Engineer: What is the target, and where on it does the binder sit?

Analyst: It is an EVE domain-containing protein from a Lentisphaerota bacterium; EVE domains are best known for recognising modified bases in nucleic acids. The site combines a greasy strand surface around Phe61 and Leu100, a helix bearing Leu150 and Gly154, and a loop region rich in aromatics, with Trp166, Phe173 and Phe175. Acidic Asp64 and Glu101 lie at the site too.

Engineer: Here are the sequences, the second being an 88-residue minibinder built from three helices.
Target: MRYWWANQKTAYDAEVAGGYLWSRKRRANGSRNPFYESVRLTRPGDVIFGYQGGAIRAVGFVLDLAVDAPDPGATPTPPPAPGEREVGPLTGWLLPVAWLELQRPLEPAAHMAILRPLLPAYSAPLTVKGRGIQGGRLMEVSARLARALLELAGGRRPDMLLSPSWEPRQLGFSFSDPPPHPPGPSADPPS
Starting binder: DDDDDEEARRRRKAAIKALKKFEKLAFKRIPKRSGKKAEKAVRRMVKYALKRVKRFDDDDDEEEFERKVAQIFKNLGHKGQILLLLLS

Folding the sequences together gives this model.
């Protein structure tokens, strides 16, 4: 389980309504940007903090691996002139996401006493004053920072997170007979 | 062989049934005031989990199949807990 910070800027409305995150592969000058390639590092089960306009406005749940695809929110290009080859649309990394918009956007600047000690020395998603960093499409955040953001956004405590896990056995699917007897001592799990 | 294929199909059908049960349980936990947007997010999570189960290799043995399914439910459980926290 990894946690991510997305600076969605003007893409926020399209991405949240459409259920995705999209990143170009390269800068305008053709160079690579590691924060564009971060989209490929996401896995199903990862969580994204959707930041726009000074606030976390949505939390995204990664649904599947990123695919190579055009931006679903891009303005259609005109058809090619007669005699010209059709140039396909610019492709990038398209990530399917289930977005949940927050009823009350979380402004990091209002909580920097809690958040500032949790910021990394490098590649932080926020300035020390709590403003979102420009130029980073998708940035990994630590589990400690993510937990603080979730607690600020939800206000619930870890005791609700102690609800029974949705383990396969608790949902009634265990699909082999147990062996007649385990050899040796009973297998208490370490922990 | 035909017996192995039938067991694989039974395992896949049971996983699909369990994912639909997860969806129903998650809907029961969503506060009524949070309504359709939260349900949409849960339906999308389950839809993609179902797609992943349907793509599993038929040649997976029982242990490998159960490990893959357990990971799907671990991810869904964690997402469900975060979703409920945010709706509180």
């Amino acid at each position: 389980m990894r946690y991510w910070w997305a600076n969605q800027k003007t893409a926020y409305d399209a991405e949240v309504a459409g259920g995705y995150l999209w990143s170009r592969k390269r800068r305008a000058n053709g160079s690579r940007n590691p924060f564009y390639e971060s989209v490929r590092l996401t896995r199903p089960g990862d969580v994204i903090f959707g930041y726009q306009g000074g606030a976390i406005r949505a939390v995204g749940f990664v649904l599947d691996l990123a695919v190579d695809a055009p931006d679903p929110g891009a303005t259609p290009t005109p058809p090619p002139a007669p005699g010209e080859r059709e140039v396909g649309p610019l492709t990038g990394w398209l990530l399917p996401v289930a977005w949940l918009e927050l009823q009350r956007p979380l402004e990091p600047a209002a909580h920097m006493a809690i958040l500032r000690p949790l910021l990394p020395a490098y590649s932080a998603p926020l300035t020390v004053k709590g403003r979102g960093i420009q130029g980073g499409r998708l940035m990994e955040v630590s589990a400690r920072l993510a937990r603080a953001l979730l607690e600020l956004a939800g206000g619930r405590r870890p005791d609700m997170l102690l609800s029974p896990s949705w383990e396969p056995r608790q949902l009634g699917f265990s699909f082999s007979d147990p062996p007649p007897h385990p050899p040796g001592p009973s297998a208490d799990p370490p922990s | 062989d035909d017996d192995d294929d039938e067991e694989a199909r039974r395992r896949r059908k049971a996983a699909i049934k369990a994912l639909k049960k997860f969806e129903k349980l998650a809907f029961k936990r969503i506060p009524k005031r949070s309504g359709k947007k939260a349900e949409k997010a849960v339906r999308r999570m389950v839809k993609y989990a179902l797609k992943r189960v349907k793509r599993f290799d038929d040649d997976d043995d029982e242990e490998e199949f159960e490990r893959k399914v357990a990971q799907i439910f671990k991810n869904l459980g964690h997402k469900g807990q975060i979703l409920l926290l945010l709706l509180s």

Analyst: That starting binder is our first reference. No laboratory measurements stand behind any of this: the structures and the binding effects are all computed.

Engineer: I need a binder at least as good as the reference. The first candidate has lysine 37 to methionine, valine 69 to asparagine and leucine 84 to glutamine. In the reference, binder Lys37 forms a salt bridge with target Glu101, Val69 packs against Phe173, and Leu84 against Met160. Does it clear that bar?

Analyst: No, it is predicted to fall short, so the reference stays. Met37 now rests on target Leu100 and Glu101, while Asn69 and Gln84 hold no steady contact. The binder also shifts. Polar side chains probably suit the greasy spots at 69 and 84 poorly, but the three mutations can't be separated.

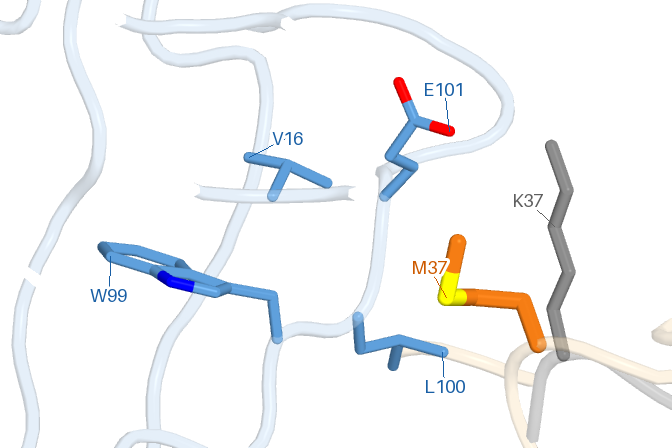
Lysine 37 to methionine, with the old side chain gray, the new one orange and target residues Val16, Trp99, Leu100 and Glu101 blue; the old binder is laid onto the new pose. These views use one predicted model apiece and draw its polar contacts as dashes; the text follows the consensus of the predictions, so the two can differ.

Engineer: Next come alanine 15 to valine, arginine 52 to glutamate and leucine 86 to phenylalanine. Binder Ala15 only grazes target Phe173; Arg52 lies on Pro44 and hydrogen-bonds the backbone of Leu63; Leu86 is buried among Val59, Leu100 and Ala153. Does this candidate damage the interface?

Analyst: Yes, binding is expected to suffer badly, and the reference is kept. The model finds no trustworthy placement, so new contacts can't be read. One plausible contributor is Glu52, which puts a negative charge near target Asp64.

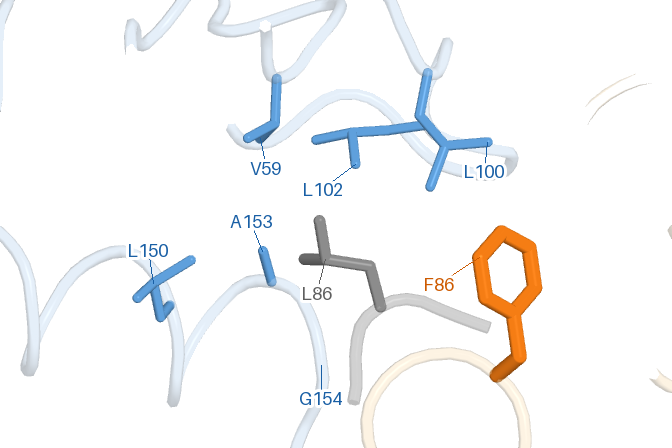
Leucine 86 to phenylalanine, laid onto the earlier design's pose, with target Val59, Leu100, Leu102, Leu150, Ala153 and Gly154.

Engineer: Can lysine 37 to proline, leucine 83 to lysine and leucine 85 to glutamine together be regarded as beneficial for engagement? Leu83 lightly meets target Phe61 and Leu100, Leu85 packs on Leu150 and Gly154, and Lys37 still has its salt bridge.

Analyst: No, the prediction is strongly detrimental, and the reference is unchanged. Again the placement is too uncertain to interpret. Proline tends to disrupt helices, and two leucines facing a greasy surface become polar, so any of the three could be responsible.

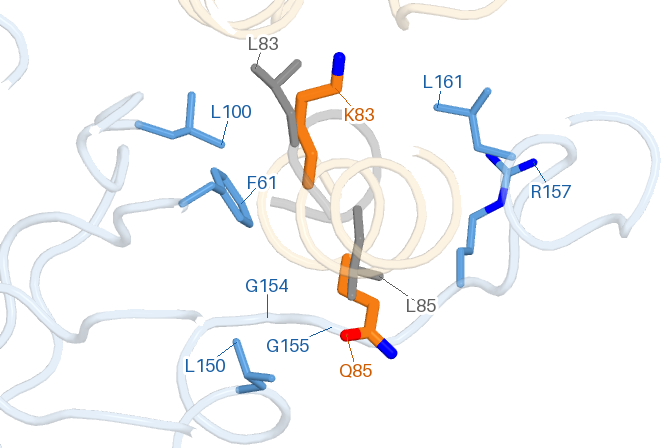
Leucine 85 to glutamine and leucine 83 to lysine, with target Phe61, Leu100, Leu150, Gly154, Gly155, Arg157 and Leu161.

Engineer: What would you expect arginine 44 to phenylalanine, with valine 69 to leucine, to do to the strength of binding? Arg44 hydrogen-bonds the backbones of target Gly19 and Val97 and lies against Gly19 and Leu63; Val69 sits on Phe173.

Analyst: Probably weaken it a great deal, so this one is dropped. The binder moves, and neither new side chain keeps a steady contact. Phenylalanine can't replace arginine's hydrogen bonds, which may be part of the loss, though Leu69 arrives at the same time.

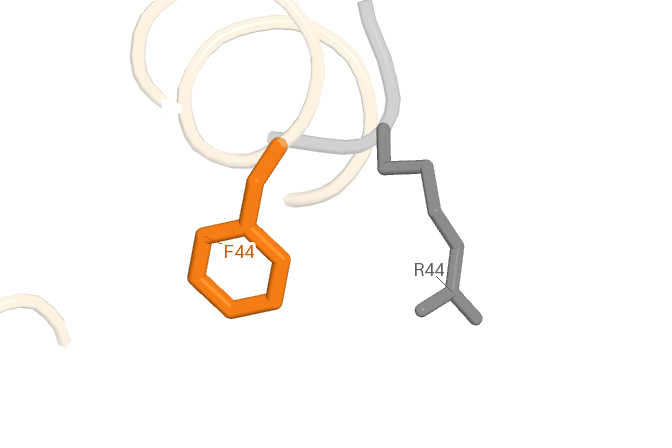
Arginine 44 to phenylalanine, with the old binder laid onto the new pose; no target residue is close enough to be drawn.

Engineer: Do alanine 18 to phenylalanine, alanine 41 to glycine and leucine 86 to aspartate leave binding unchanged? Ala18 packs on target Phe173, Ala41 skims Ala98 and Trp99, and Leu86 fills its greasy pocket.

Analyst: No, predicted binding goes down sharply, and the reference holds its place. No reliable pose emerges. A charged aspartate is likely a poor fit among Val59, Leu100 and Ala153, but the other two mutations may also contribute.

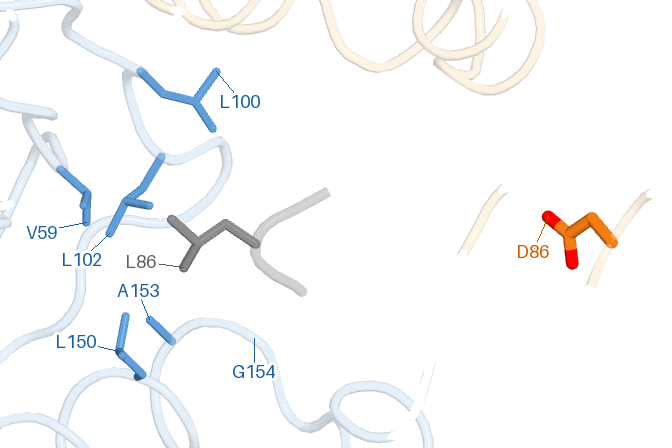
Leucine 86 to aspartate, laid onto the earlier design's pose, with target Val59, Leu100, Leu102, Leu150, Ala153 and Gly154.

Engineer: Do alanine 15 to asparagine, lysine 21 to arginine and lysine 37 to arginine confer improved recognition? Ala15 and Lys21 make only slight contact, with target Phe173 and Leu171, and Lys37 pairs with Glu101.

Analyst: No, recognition is predicted to worsen greatly, and nothing is carried forward. The pose is unreliable here too. Two of the mutations preserve positive charge, so loss of charge is no explanation, and the contacts offer no other.

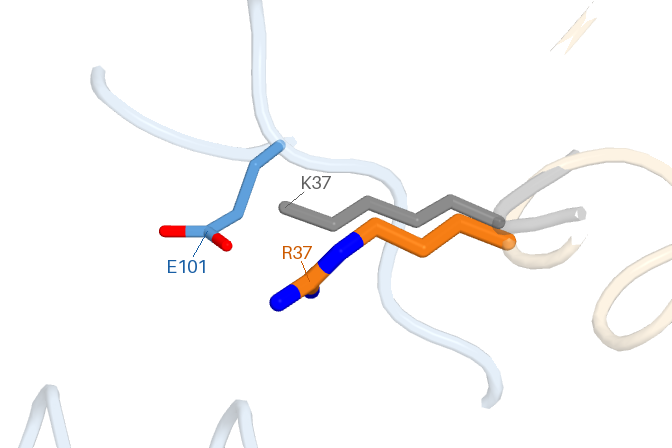
Lysine 37 to arginine, laid onto the earlier design's pose, with target Glu101.

Engineer: The next candidate pairs alanine 14 to valine with isoleucine 82 to methionine. Ala14 brushes target Phe173, and Ile82 packs on Phe61 and Leu150. Is it at least as good as the reference?

Analyst: No, it is modelled as falling short, and the reference remains. Yet Val14 reaches Phe173 and Phe175, and Met82 touches Met1, Tyr3, Val47, Phe61 and Leu150. Meanwhile, binder Val69 and Phe73 lose Phe173, and His78 loses its hydrogen bond to Tyr3. More contact at the mutated positions evidently doesn't guarantee a better prediction.

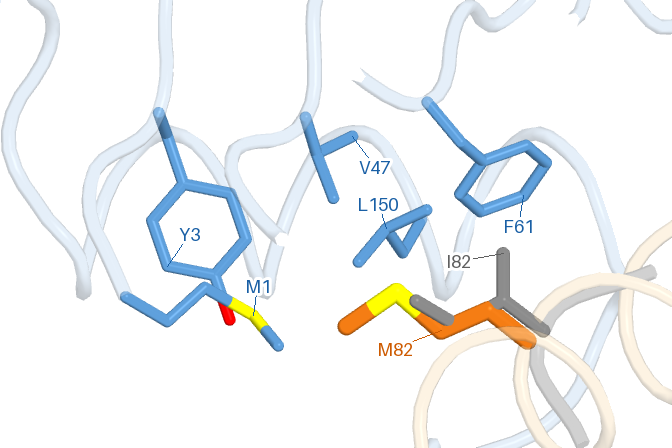
Isoleucine 82 to methionine, with target Met1, Tyr3, Val47, Phe61 and Leu150.

Engineer: Would lysine 40 to glutamate plus glutamine 81 to asparagine damage the interface? Lys40 barely meets target Ala17. Gln81 packs on Leu161 and hydrogen-bonds the backbones of Leu161 and Ser163.

Analyst: No, it likely benefits binding, and this candidate becomes the new reference. Asn81 now hydrogen-bonds target Trp166, while Glu40 has no steady contact. Ala14 and Ala15 gain Phe173, and Ala18 moves from Phe173 to Leu171. The Lys37 salt bridge disappears, so it seems dispensable. The contacts don't show which mutation helps.

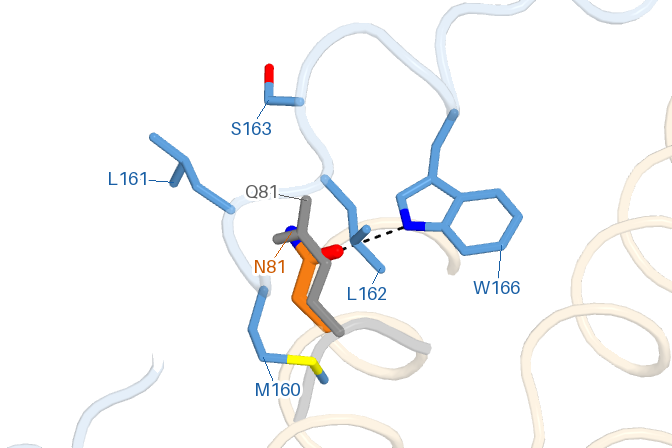
Glutamine 81 to asparagine, with target Met160, Leu161, Leu162, Ser163 and Trp166.

Engineer: Against that new reference, can glutamate 7 to alanine, alanine 38 to serine and arginine 44 to lysine be regarded as beneficial? Glu7 touches nothing steadily, Ala38 only grazes target Leu100, and Arg44 has its hydrogen bonds to Gly19 and Val97.

Analyst: No, the change is predicted to be detrimental, so the reference stands. Lys44 packs on Leu63 and Ala98 but loses both hydrogen bonds. Contacts at 7 and 38 don't change, which makes position 44 the likelier source, without proving it.

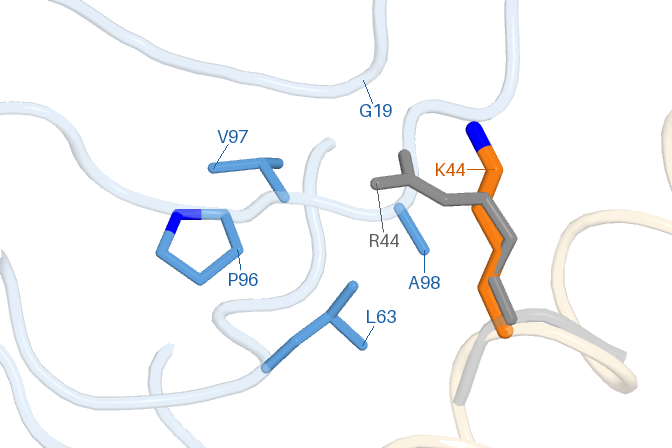
Arginine 44 to lysine, with target Gly19, Leu63, Pro96, Val97 and Ala98.

Engineer: What would alanine 26 to valine, alanine 70 to leucine and serine 88 to asparagine do to binding strength, if anything? Ala26 packs on target Trp166, Ala70 on Phe175, and Ser88 hydrogen-bonds the backbone of Gly154.

Analyst: Probably nothing, and the reference is retained. Val26 keeps Trp166, and Leu70 adds Pro168 to Phe175, but Asn88 loses the hydrogen bond. Small gains and a small loss may cancel out.

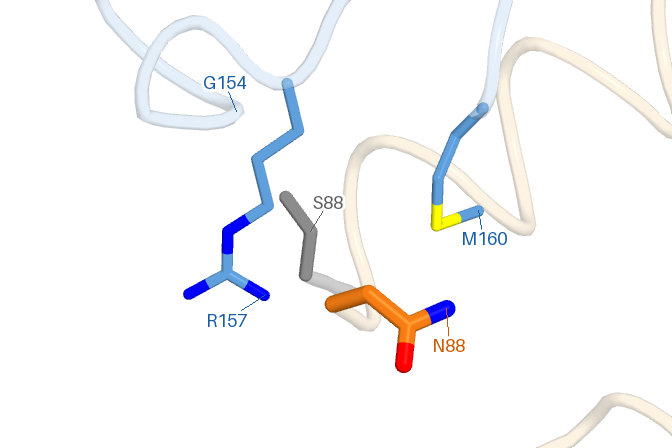
Serine 88 to asparagine, with target Gly154, Arg157 and Met160.

Engineer: Do asparagine 81 to leucine and leucine 83 to phenylalanine leave binding unchanged? Asn81 hydrogen-bonds target Trp166, and Leu83 packs on Phe61.

Analyst: No, binding is predicted to drop steeply, so neither is kept. Leu81 packs on Leu161 and Leu162, and Phe83 on Phe61 and Leu100, but leucine can't make the Trp166 hydrogen bond. Arg44 also loses Gly19, Leu63 and Val97. Either mutation could be to blame.

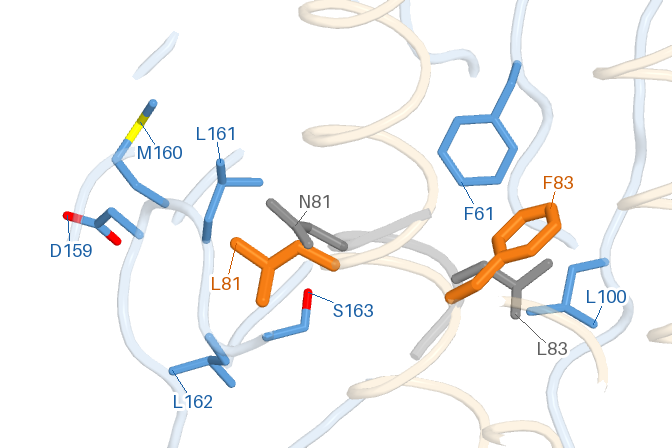
Asparagine 81 to leucine and leucine 83 to phenylalanine, with target Phe61, Leu100, Asp159, Met160, Leu161, Leu162 and Ser163.

Engineer: Do phenylalanine 22 to methionine, glutamate 62 to leucine and histidine 78 to lysine improve recognition? Phe22 packs on target Trp166 and Leu171, Glu62 hydrogen-bonds Ser176, and His78 packs on Met1 and hydrogen-bonds Tyr3.

Analyst: No, recognition is predicted to worsen, and the reference survives. Met22 keeps both partners, but Leu62 has no steady contact, Lys78 keeps only Met1, and the binder shifts. Losing two polar links may matter, though the shift blurs the cause.

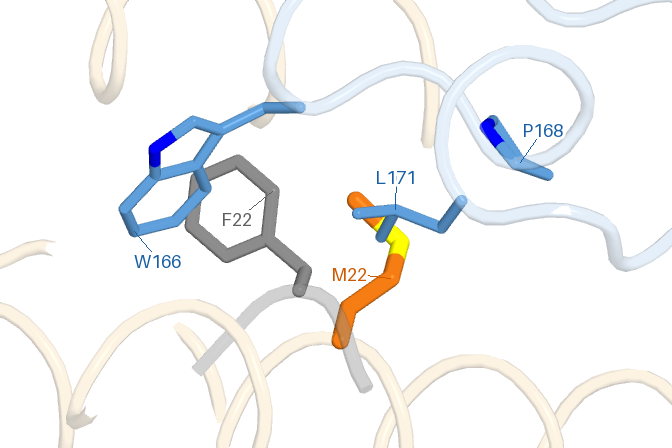
Phenylalanine 22 to methionine, with target Trp166, Pro168 and Leu171.

Engineer: Now methionine 45 to tryptophan with leucine 86 to isoleucine. Met45 packs on target Phe61 and Leu63; Leu86 on Val59, Leu100, Leu102 and Ala153. Does that candidate match the reference?

Analyst: No, it is predicted to fall far short, and the reference stays put. Trp45 loses Leu63 and Ile86 loses Ala153, while Asn75 and Lys79 drop hydrogen bonds to the target backbone. Tryptophan's bulk may be hard to accommodate, but Ile86 could share the blame.

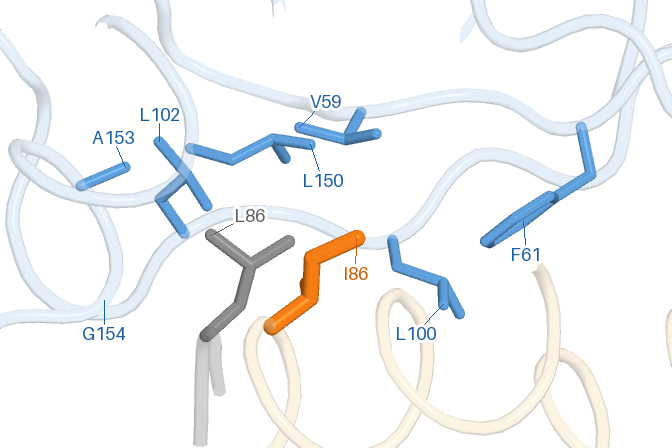
Leucine 86 to isoleucine, with target Val59, Phe61, Leu100, Leu102, Leu150, Ala153 and Gly154.

Engineer: Do arginine 52 to alanine, phenylalanine 73 to leucine and leucine 84 to methionine damage the interface? Arg52 touches target Pro44 and the backbone of Leu63, Phe73 packs on Pro168 and Leu171, and Leu84 skims Met160 and Trp166.

Analyst: No, binding likely holds, though without a gain to carry forward. Ala52 loses its contacts, Leu73 packs on Pro168 and Phe173, and Met84 settles on Met160 and Trp166. Greasy replacements at 73 and 84 probably preserve the character of those spots.

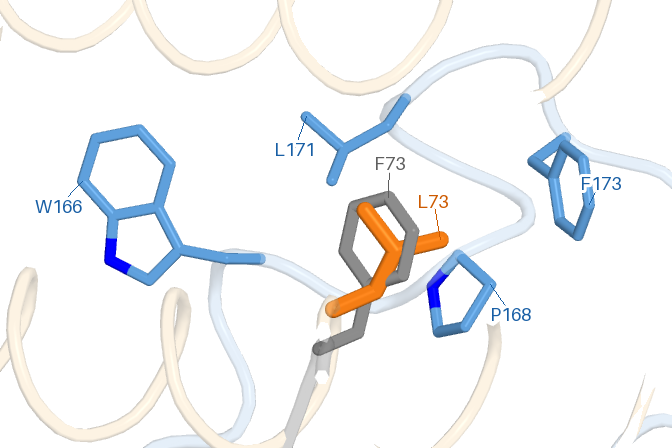
Phenylalanine 73 to leucine, with target Trp166, Pro168, Leu171 and Phe173.

Engineer: Can aspartate 3 to glutamate, arginine 11 to glutamine and lysine 79 to glutamine be regarded as beneficial? Asp3 has no steady contact, Arg11 grazes target Phe173, and Lys79 packs on Gly45 and Phe61 and hydrogen-bonds the backbone of Val62.

Analyst: Yes, they are predicted to be beneficial together, and this candidate becomes the reference. Gln79 keeps all of Lys79's contacts and adds hydrogen bonds to the backbones of Gly45 and Asp46. Contacts at 3 and 11 don't change, so Gln79 is the likeliest contributor, though it isn't tested alone.

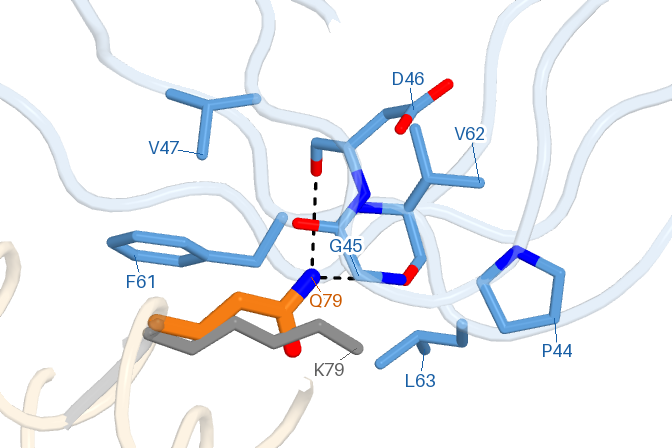
Lysine 79 to glutamine, with target Pro44, Gly45, Asp46, Val47, Phe61, Val62 and Leu63.

Engineer: From this reference, what would phenylalanine 73 to alanine, leucine 84 to histidine and leucine 86 to valine do to binding strength? Phe73 packs on target Pro168 and Leu171, Leu84 brushes Trp166, and Leu86 sits among Val59, Leu100, Leu102 and Ala153.

Analyst: Probably weaken it, so the reference is untouched. Ala73 still meets Pro168 and Phe173, His84 holds nothing steady, and Val86 keeps only Leu102. Smaller side chains at 73 and 86 likely fill the greasy surface less well.

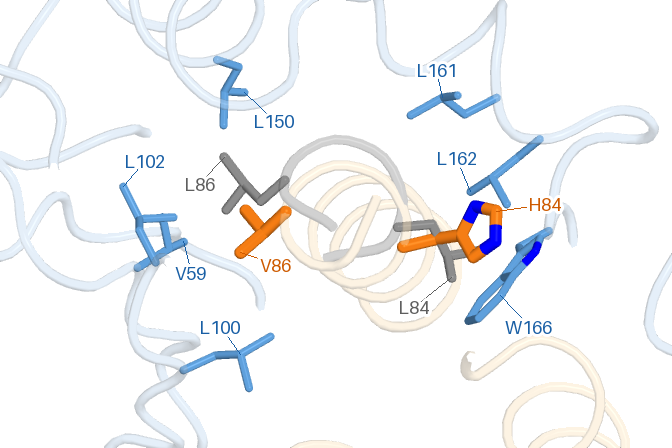
Leucine 86 to valine and leucine 84 to histidine, with target Val59, Leu100, Leu102, Leu150, Leu161, Leu162 and Trp166.

Engineer: Do alanine 14 to arginine and tyrosine 48 to phenylalanine leave binding unchanged? Ala14 packs on target Phe173, and Tyr48 on Leu63, Asp64 and Pro96.

Analyst: Yes, it is predicted to be unchanged, and the reference stays as it is. Arg14 still packs on Phe173, and Phe48 keeps all three of Tyr48's partners. The aromatic ring probably matters more at 48 than the hydroxyl.

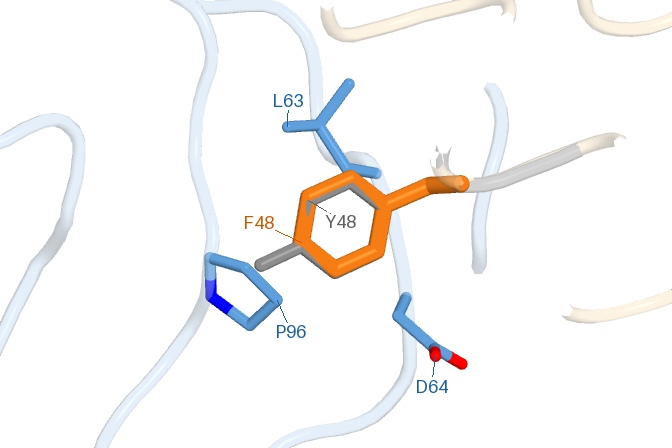
Tyrosine 48 to phenylalanine in the candidate with arginine 14, showing target Leu63, Asp64 and Pro96.

Engineer: Does the same tyrosine 48 to phenylalanine, now with lysine 37 to glutamine, confer improved recognition? Lys37 has no steady target contact in this reference.

Analyst: No; recognition is predicted to be unaffected, and neither mutation is adopted. Phe48 again keeps its partners. Gln37 gains hydrogen bonds to Glu101 and the backbone of Trp99, and packs on Leu100, yet the prediction doesn't rise. The contacts don't explain why.

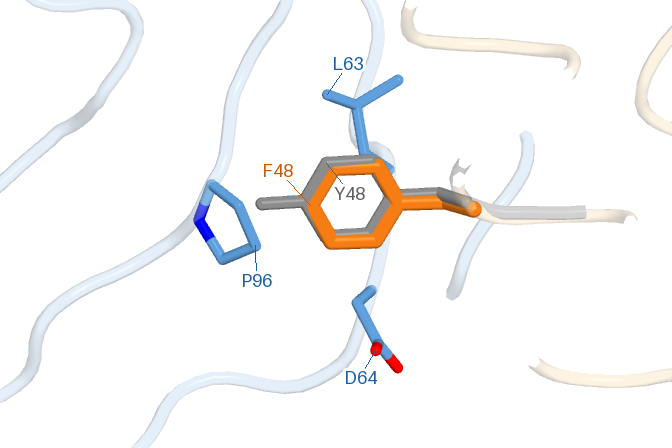
Tyrosine 48 to phenylalanine in the candidate with glutamine 37, showing target Leu63, Asp64 and Pro96.

Engineer: Which design is the overall best, then?

Analyst: The one with glutamate 3, glutamine 11, glutamate 40, glutamine 79 and asparagine 81, predicted to bind better than the starting binder.
Final binder: DDEDDEEARRQRKAAIKALKKFEKLAFKRIPKRSGKKAEEAVRRMVKYALKRVKRFDDDDDEEEFERKVAQIFKNLGHQGNILLLLLS

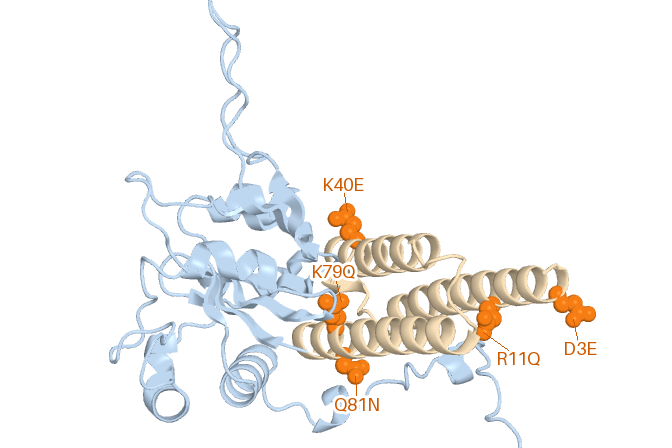
The whole final complex, with the target pale blue, the binder pale orange and the side chains that differ from the start shown as orange spheres.

Engineer: What does this target want from a binder?

Analyst: The predictions favor a greasy third helix with selected polar contacts. Leu86 belongs in the pocket of Val59, Leu100, Leu102 and Ala153: phenylalanine, aspartate, isoleucine and valine all come with predicted losses, though always alongside other mutations. Leu83, Leu85 and Ile82 support it. Position 73 wants a sizeable greasy side chain; leucine is tolerated there, while alanine appears in a weaker candidate.

Polar side chains seem to pay off where they meet the target's hydrogen-bonding groups. Glutamine at 79 and asparagine at 81 both appear in improved candidates, and leucine at 81 in a much poorer one. On the second helix, Arg44 looks valuable, since neither phenylalanine nor lysine keeps its hydrogen bonds to Gly19 and Val97. Position 48 wants an aromatic ring, with or without the hydroxyl. Met45 fits Phe61 and Leu63, and tryptophan there is a risk.

Some positions look forgiving. Arg52 can become alanine without a predicted loss, but glutamate there, near Asp64, appears in a failed candidate. A salt bridge from position 37 to Glu101 seems optional. On the first helix, Phe22 suits Trp166 and Leu171, while small alanines at 15 and 18 fit beside Phe173 and Leu171.

What to avoid, then, is charge or lost bulk in the Leu86 pocket, proline within a helix, and the assumption that more contacts bring a better prediction. Most of these mutations are tested in company, so each lesson is a lead to test singly.